The starting design is an antibody Fv that sits against a mostly helical surface of its target, an anti-sigma-28 factor FlgM C-terminal domain-containing protein from Pseudomonadota. Structures and outcomes alike are computed rather than measured, with each effect judged by comparing predicted interfaces.

Target sequence: MAQQMGSGEIADLVHQMEQSEDDPRRCYALVKQRISEFRQSGYAIPDDLVRMERALMVECMQASQGR

Starting design: VH: EVQLVESGGGLVQPGGSLRLSCAASGFTFKNYGMNWVRQAPGKGLEWVSYIFKWGALMYYADSVKGRFTISRDNAKNSLYLQMNSLRAEDTAVYYCARVARKSGSGYYFDHWGQGTLVTVSS VL: DIQLTQSPSSLSASVGDRVTITCQASQDMNNPPNWYQQKPGKAPKLLIYDTNKLYTGVPSRFSGSGSGTDFTFTISSLQPEDIATYYCQQHDYFLGTTFGGGTKVEIK

Computed backbone of the complex, before any changes:
């Protein structure tokens, strides 16, 4: 049984990343941790978090290449 | 000095397309979320779209979903809005706006461009 | 969607008057509202963020207050350069932003 998290929690996470994190690796870790919390709690993982994880993985690869 | 300069507006017929650009300077563009906000003549402000600082995460007002596409090129310090299937109600001045990077619980735009006019008329 | 109702839609006041503008949300605002000034023919400019915090360089005659669904913006002593339209704004989560309808302020 999956429960839906409110959109405000996703907005807060994105706001945190926008405000305070210039390193995509730290943002990626934050998103991965959030996804893990959804899995542990039995909530459905929001599609926005999955898309963010994918985008941040790409950004982390580009950052490691001295972009 | 933070600067945002929009371009690409003009006269277009209903059903037509335009691409707007916003050139950014005076700050590290790739660190900021960016928005488009529009204002119909004699009317108030209406949010149009948002894009995350590294792209790939975009949100749209219901009135433009499926017709407008926001994008950015961080290497060129540029924000874009591709507008397709334009309608008369899309006539407005379009502003690009930067999401502030200051602690707080709200979401606010600390710098705006001067705007570019889009007129959709037969 | 959260709807914002600004009142009044327009007002006319004398130099030196106290001006008060209200912004009422259709539901409780967990995210505090912001206030923008737009002078004729110009882009909007941020004045107040998070209900009551002055943005850098904004004169102290501007202030904000409120909580819940009811917020106010005040100009303590109206100056000629304050002729503008003022907008409240709330971020309705990251998925959208809502502006009030605006309040046009003129000098008598």
């Amino acid at each position: 049984m999956a429960q839906q998290m409110g959109s405000g929690e996703i907005a807060d996470l994105v706001h945190q990343m926008e405000q305070s994190e210039d390193d995509p690796r730290r943002c990626y870790a934050l998103v991965k941790q959030r996804i893990s919390e959804f899995r542990q709690s039995g909530y459905a993982i929001p599609d926005d978090l999955v898309r963010m994880e994918r985008a941040l993985m790409v950004e982390c690869m580009q950052a490691s290449q001295g972009r | 000095e933070v600067q945002l300069v929009e371009s690409g507006g003009g006269l277009v017929q209903p059903g037509g397309s335009l691409r707007l650009s916003c050139a950014a300077s005076g700050f590290t563009f790739k660190n900021y979320g960016m928005n488009w906000v529009r204002q119909a003549p004699g009317k108030g402000l209406e949010w149009v779209s948002y894009i995350f600082k590294w792209g790939a995460l975009m949100y749209y007002a219901d009135s433009v979903k499926g017709r407008f596409t926001i994008s950015r090129d961080n290497a060129k310090n540029s924000l874009y809005l591709q507008m397709n299937s334009l309608r008369a109600e899309d006539t407005a001045v379009y502003y690009c706006a930067r999401v502030a990077r200051k602690s707080g619980s709200g979401y606010y735009f600390d710098h705006w461009g001067q705007g570019t006019l889009v007129t959709v008329s037969s | 969607d959260i709807q914002l109702t600004q009142s009044p839609s327009s007002l006319s006041a004398s130099v030196g008057d106290r001006v008060t503008i209200t912004c009422q949300a259709s539901q409780d605002m967990n995210n505090p509202p912001n206030w923008y000034q737009q002078k004729p023919g110009k882009a909007p400019k941020l004045l107040i963020y998070d209900t009551n915090k002055l943005y850098t360089g904004v004169p102290s005659r501007f202030s904000g207050s409120g909580s819940g669904t009811d917020f106010t913006f005040t100009i303590s002593s109206l100056q000629p350069e304050d002729i503008a339209t003022y907008y409240c704004q709330q971020h309705d989560y990251f998925l959208g932003t809502t502006f009030g309808g605006g309040t046009k302020v003129e000098i008598k």

Numbering is sequential along each chain and follows no antibody scheme. Binder residues are marked HC (heavy chain) or LC (light chain), and unmarked residues belong to the target.

Target Glu18 hydrogen-bonds to HC Tyr50 and the backbone of HC Gly33. In CDR-H2, HC Phe52 covers Val14, Met17 and Glu18, HC Trp54 lies among Pro24, Cys27 and Leu56, and HC Tyr59 hydrogen-bonds to Asp48. CDR-H3 meets the stretch from His15 to Asp22, while CDR-L3 rests on the helix around Ala11. Each mutant is built on and compared with the best design so far, called the reference.

Given HC Arg101Gly + HC Tyr107Gln + LC Leu95Thr, binding is expected to diminish. In the reference, the arginine forms a salt bridge with Asp22 and hydrogen-bonds to the backbone of Glu18 and Gln19, the tyrosine leans on His15, and the leucine grazes Ser7. The mutant cannot be placed reliably on the target. Glycine has no side chain to take over the arginine's bonds, but any of the substitutions could be responsible.

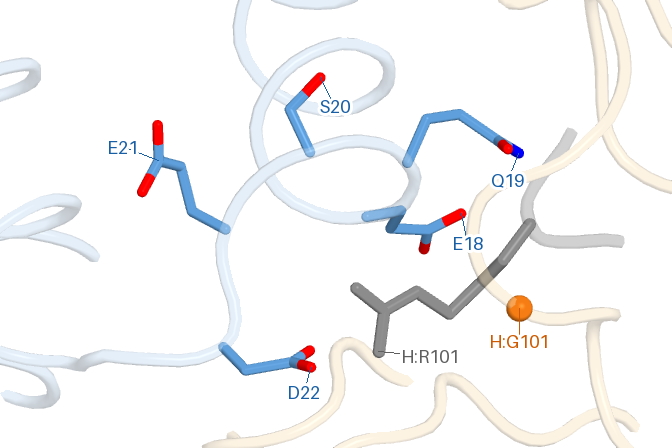
HC Arg101Gly, with the old side chain in gray, the new residue in orange and target residues Glu18 to Asp22 in blue. Here and below, any dashes link polar atoms that lie close in one sampled model; some don't hold up in repeat predictions, and the text doesn't count them.

Provided HC Arg101Lys + HC Lys102Tyr + LC Phe94Tyr is present, the predicted hold stays about the same, and the reference stands. Lysine keeps the Asp22 salt bridge and the bond to the Glu18 backbone, though not the bond to Gln19. HC residue 102 bonds to Gln19 through its own backbone, which tyrosine can also do. The LC ring shifts from Ala11, Val14 and Glu18 to Ser7, and HC Lys53 gains a salt bridge to Asp22.

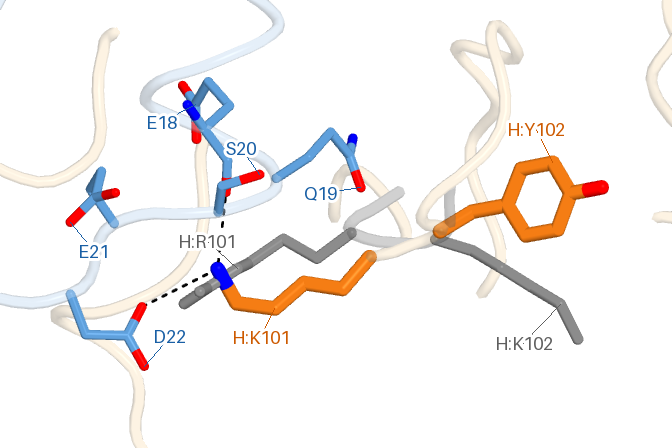
HC Arg101Lys + HC Lys102Tyr beside target residues Glu18 to Asp22.

A quick look at HC Gly33Asn + HC Arg101Tyr + LC Gly96Arg shows much weaker predicted binding, with no dependable arrangement of the complex. Tyrosine removes the charge that paired with Asp22. Asparagine adds bulk where the HC backbone approaches Glu18, and arginine puts a long side chain at an LC position that had no stable contact. Lost charge pairing and crowding are both plausible causes.

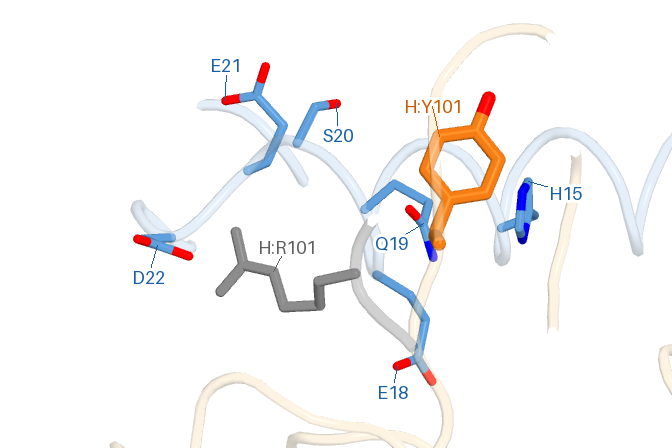
HC Arg101Tyr laid onto the earlier design's pose, with target His15 and Glu18 to Asp22.

With HC Trp54Tyr + HC Met58Glu + HC Arg101Lys, the modelled hold tightens, and this mutant becomes the reference. Tyrosine preserves the tryptophan's packing against Pro24, Cys27, Leu56 and Glu59 and adds a hydrogen bond to the Asp22 backbone. A ring with a polar tip seems suited to this largely nonpolar patch beside a loop, although its contribution is not isolated. The glutamate makes no lasting contact, the lysine retains the Asp22 salt bridge, and LC Phe94 trades Val14 for Ser7.

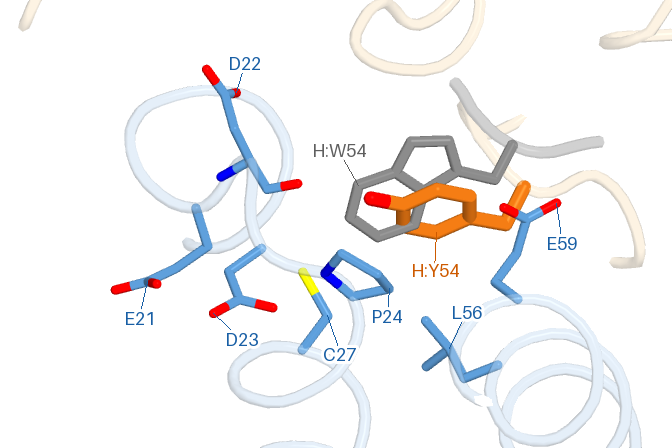
HC Trp54Tyr among target Asp22, Pro24, Cys27, Leu56 and Glu59.

Given HC Tyr59Phe, the model expects diminished binding. The tyrosine only brushes Ile10 and Asp48 in this reference, and phenylalanine loses even that. HC Glu58 gains a salt bridge to Arg51, but HC Lys101 loses its bond to Glu18 and HC Tyr107 its packing on His15. Since only a hydroxyl is removed, that group appears to matter more than its light contact suggests.

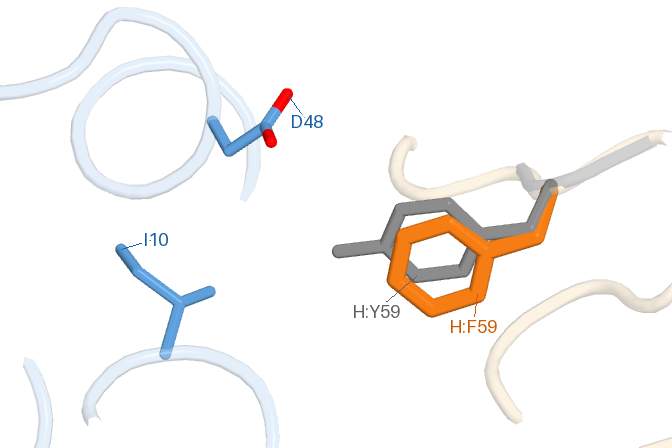
HC Tyr59Phe near target Ile10 and Asp48.

Provided HC Ile51Pro + HC Gly106Gln is present, the hold is predicted to loosen. Proline grazes Glu18 as isoleucine did, and the glutamine backbone gains a hydrogen bond to Gln19, but HC Phe52 no longer packs against Glu18. Proline may distort the backbone leading into that phenylalanine, though the glutamine cannot be ruled out.

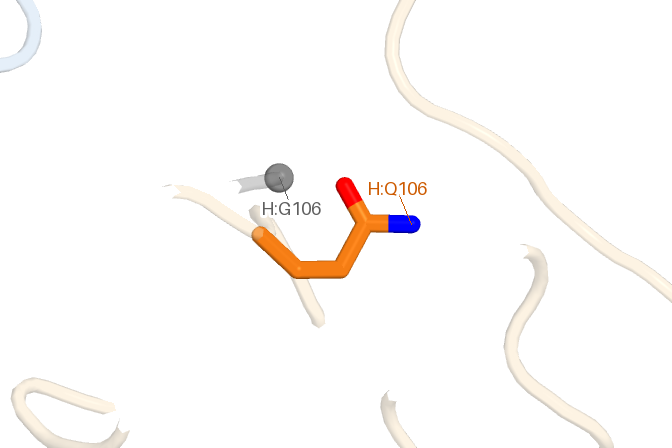
HC Gly106Gln, with no target residue close enough to be drawn.

On a quick pass, HC Asn31Tyr + LC Phe94His seems neutral for predicted binding, and it is not kept. Tyrosine lies against Asp22 as asparagine did, while histidine exchanges packing on Ser7 for faint contact with Ser7 and Ala11. Salt bridges appear from HC Lys30 to Glu59 and from HC Glu58 to Arg51, and the HC Ser105 backbone bonds to Gln19, but HC Tyr54 slips off Cys27. New contacts need not add up to a gain.

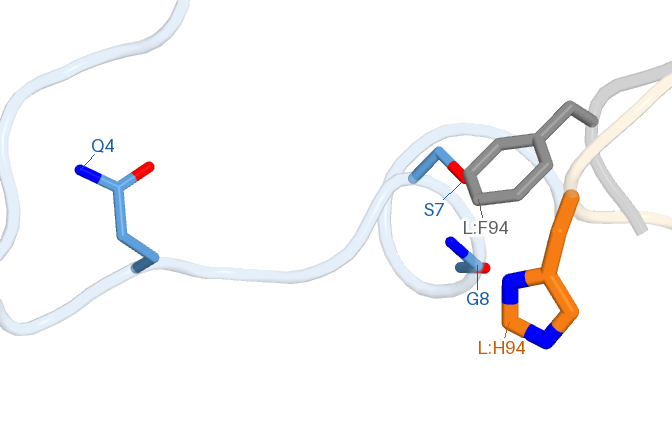
LC Phe94His near target Gln4, Ser7 and Gly8.

With HC Phe52Tyr + HC Ala56Tyr + HC Lys102Glu, the computed hold loosens greatly, and the binder's placement becomes uncertain. The reference phenylalanine fits against Val14, Met17, Glu18 and Met52, a mostly hydrophobic setting that may have no use for a hydroxyl. The alanine sits against Arg51, where a large ring may not fit. The lysine only skims Gln19, but reversing its charge puts an acid near an acidic stretch of the target. These possible costs cannot be separated.

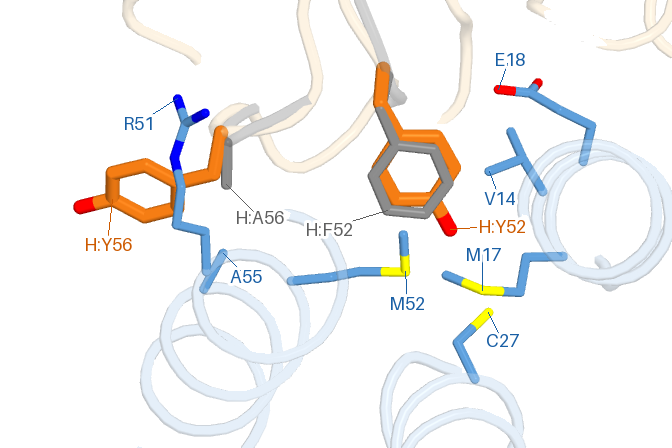
HC Phe52Tyr + HC Ala56Tyr with target Val14, Met17, Glu18, Arg51, Met52 and Ala55.

Given HC Phe52Gly + LC Phe94Asp, expected binding is sharply diminished, and no trustworthy complex emerges. Glycine removes the ring covering the patch around Val14 and Met17, while aspartate replaces the ring on Ser7 with a charge. Lost nonpolar packing is a likely explanation, with the share of each site unknown.

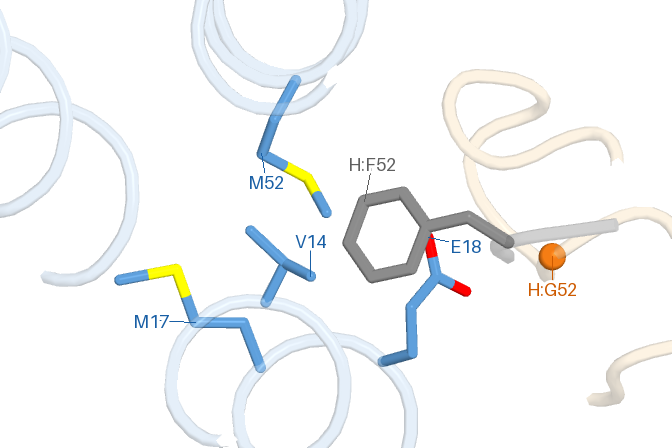
HC Phe52Gly facing target Val14, Met17, Glu18 and Met52.

Provided HC Lys53His + LC Tyr93Phe is present, the predicted hold loosens markedly. The reference lysine lies along Met17 and hydrogen-bonds to the backbone of Met17 and Glu21, and the tyrosine rests on Gly8. Histidine is shorter and mostly uncharged, so it may serve those backbone carbonyls poorly. However, the mutant's position is too uncertain to show this, and the lost LC hydroxyl may also count.

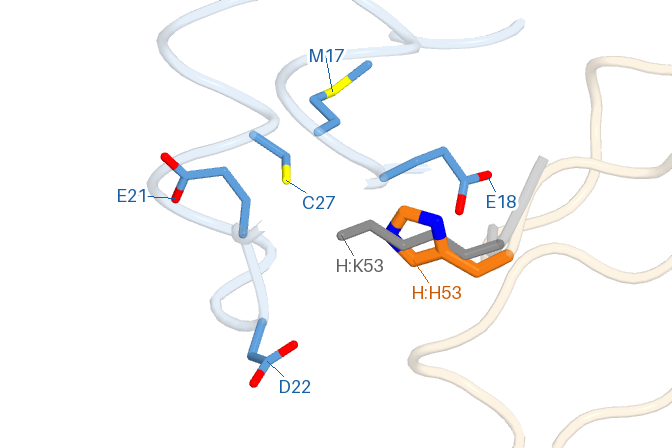
HC Lys53His beside target Met17, Glu18, Glu21 and Asp22.

A quick look at HC Lys30Arg + HC Ala56Gly shows much stronger predicted binding, and both substitutions pass into the reference. The lysine sat near the like charge of Arg67. Arginine instead forms salt bridges with Asp22 and Glu59 and packs against Asp22 and Pro24, its broad charged group apparently able to span loop and helix. Glycine gives up packing on Arg51 but keeps the backbone hydrogen bond to it. Nearby, HC Asn31 gains a bond to the Asp22 backbone as HC Tyr54 loses its own, HC Lys53 switches from Glu21 to Ser20, and HC Lys101 releases Asp22. The contacts point to the arginine, but neither substitution is tested alone.

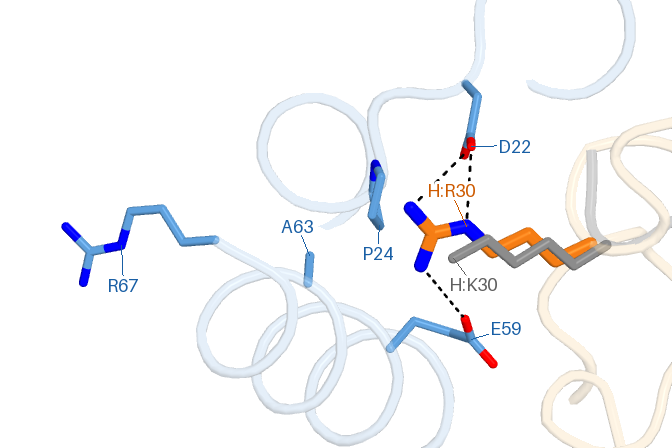
HC Lys30Arg with target Asp22, Pro24, Glu59, Ala63 and Arg67.

With HC Leu57Val + HC Tyr59Phe, the modelled hold loosens greatly. The shorter valine still meets Val14 and Met52 but no longer Asp48, and phenylalanine also loses touch with Asp48. Farther away, HC Arg30 and HC Asn31 lose their bonds to Asp22. HC Lys101 regains that residue, and HC Tyr50 and LC Tyr93 find new packing, evidently without making up the difference.

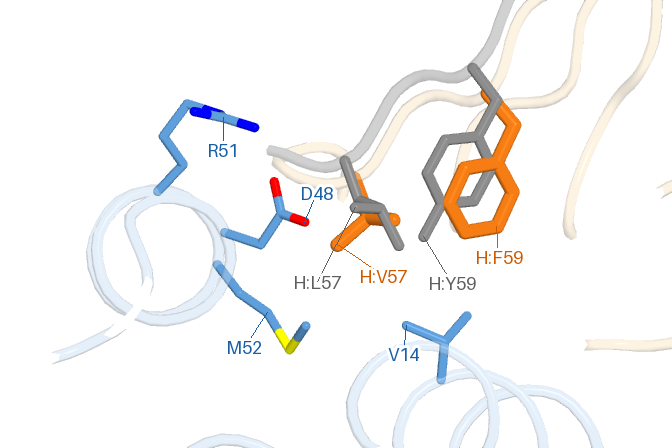
HC Leu57Val + HC Tyr59Phe with target Val14, Asp48, Arg51 and Met52.

Given HC Lys53Ser, the model expects weaker binding. Serine hydrogen-bonds to Glu18 but gives up the lysine's packing there and its bonds to Met17 and Ser20. HC Arg30 and HC Asn31 again lose their bonds to Asp22, while CDR-L3 gains some packing. Together with the histidine mutant, this suggests that the site needs a long, positively charged donor.

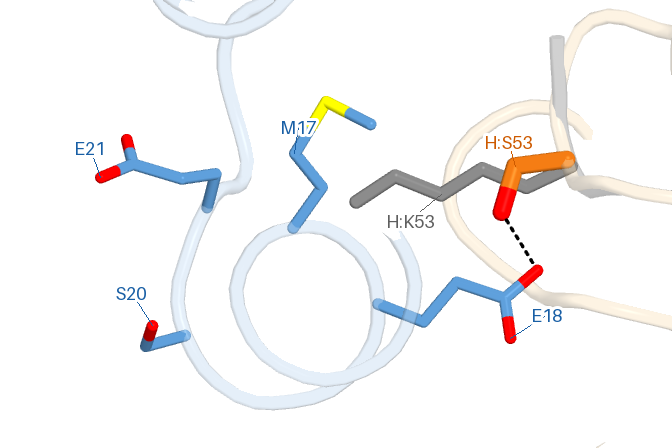
HC Lys53Ser beside target Met17, Glu18, Ser20 and Glu21.

Provided HC Tyr59Phe is the only substitution in the current reference, the predicted hold again loosens. The slight contact with Asp48 disappears, as do the bonds from HC Arg30 and HC Asn31 to Asp22, although HC Lys53 recovers Glu21 and HC Lys101 recovers Asp22. The setback is smaller than when HC Leu57Val is included, implying that the valine carries a cost of its own.

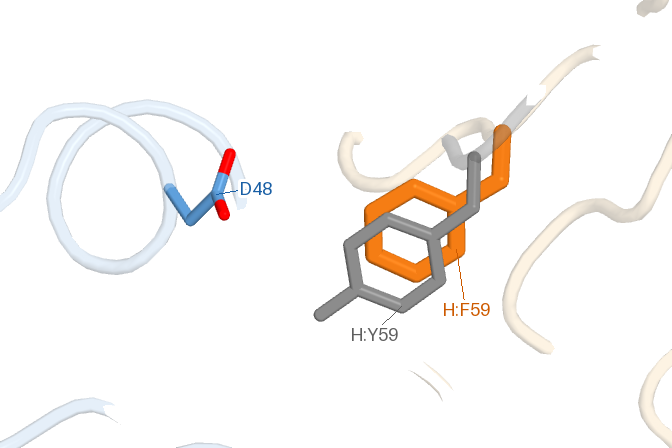
HC Tyr59Phe near target Asp48.

On a quick pass, HC Tyr59Trp seems to hurt predicted binding. Tryptophan grazes Asp48 just as tyrosine does, so the contacts do not explain the result. Both replacements tried here lack the tyrosine hydroxyl, which may be what the position requires.

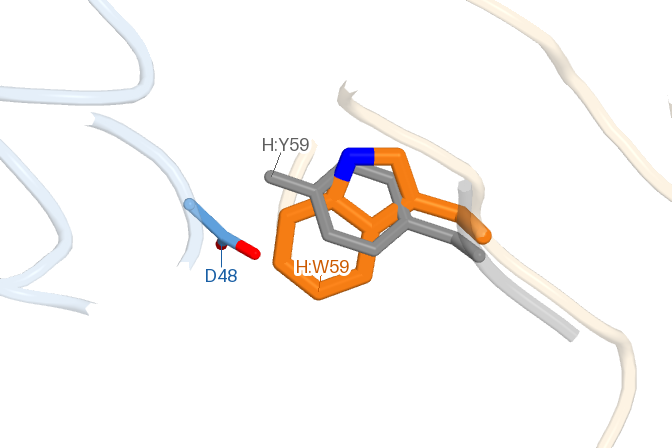
HC Tyr59Trp near target Asp48.

With HC Tyr54Pro, the computed hold loosens sharply. In this reference the tyrosine hydrogen-bonds to Asp22 and the Asp23 backbone and packs against Pro24, Cys27, Leu56 and Glu59. Proline reaches only Ala55 and Leu56, and the bonds around Asp22 rearrange as they did with the latest HC Tyr59Phe mutant. Its small ring probably leaves the patch underfilled and may also strain CDR-H2.

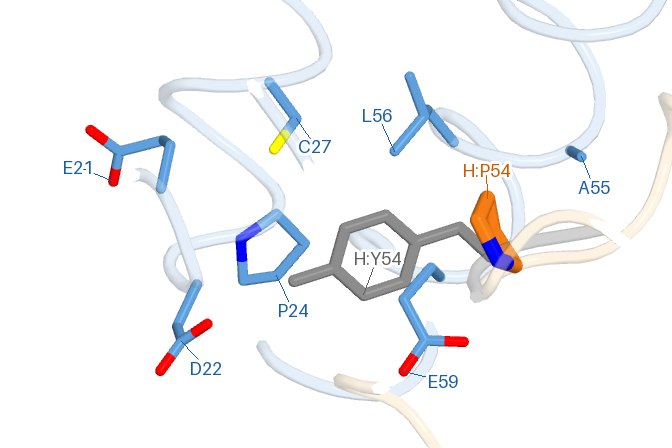
HC Tyr54Pro among target Asp22, Pro24, Cys27, Ala55, Leu56 and Glu59.

Given HC Val99Leu, binding is expected to improve, and the mutant becomes the reference. Valine makes no stable contact, whereas the longer leucine packs against Glu18, probably filling space beside that side chain. HC Tyr107 gains a hydrogen bond to His15, LC Leu95 meets Val14, and LC Tyr93 moves from Ala11 to Gly8, while the HC Ala100 backbone loses its bond to Gln19.

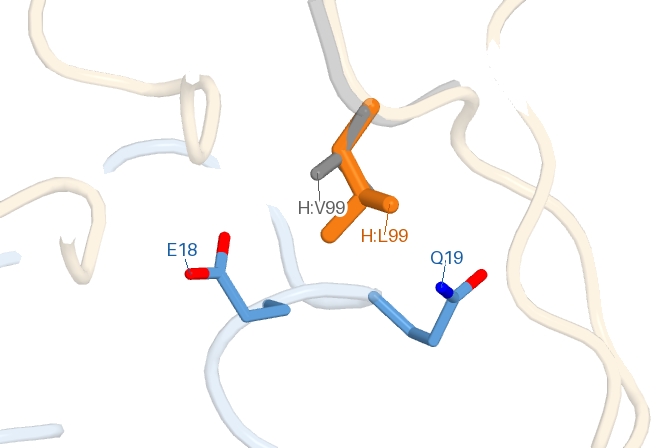
HC Val99Leu beside target Glu18 and Gln19.

This last reference is the best design overall, with predicted binding far better than at the start and a confidently modelled interface. It carries HC Lys30Arg + HC Trp54Tyr + HC Ala56Gly + HC Met58Glu + HC Val99Leu + HC Arg101Lys, and its LC is unchanged.

Final design: VH: EVQLVESGGGLVQPGGSLRLSCAASGFTFRNYGMNWVRQAPGKGLEWVSYIFKYGGLEYYADSVKGRFTISRDNAKNSLYLQMNSLRAEDTAVYYCARLAKKSGSGYYFDHWGQGTLVTVSS VL: DIQLTQSPSSLSASVGDRVTITCQASQDMNNPPNWYQQKPGKAPKLLIYDTNKLYTGVPSRFSGSGSGTDFTFTISSLQPEDIATYYCQQHDYFLGTTFGGGTKVEIK

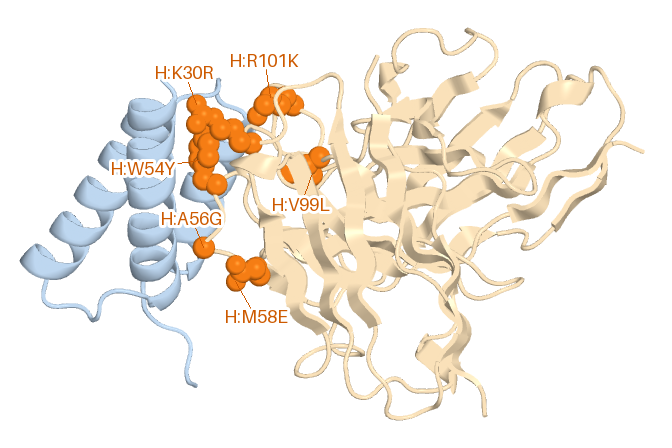
The whole final complex, with the target in pale blue, the binder in pale orange and the side chains that differ from the start as orange spheres.

Against this target, the predictions favor a binder that surrounds Glu18, with hydrogen bonds from HC Tyr50 and the HC Gly33 backbone and packing from HC Leu99. They favor hydrophobic cover for Val14, Met17 and Met52, supplied by HC Phe52 and HC Leu57, and an aromatic ring such as HC Tyr54 against Pro24, Cys27 and Leu56. The acidic loop suits long, positive side chains: HC Arg30 links Asp22 to Glu59, while HC Lys53 and HC Lys101 bond to the target backbone. HC Glu58 and the small HC Gly56 meet Arg51, tyrosine is preferred at HC 59 despite its faint contact, and the LC adds packing along the first helix.

The predictions disfavor shortening HC Lys53 or HC Leu57, replacing HC Tyr59 and putting proline into CDR-H2. On the less direct evidence of combined substitutions, they also argue against altering HC Phe52, enlarging HC Gly33 or HC Gly56, and removing the positive charge at HC 101.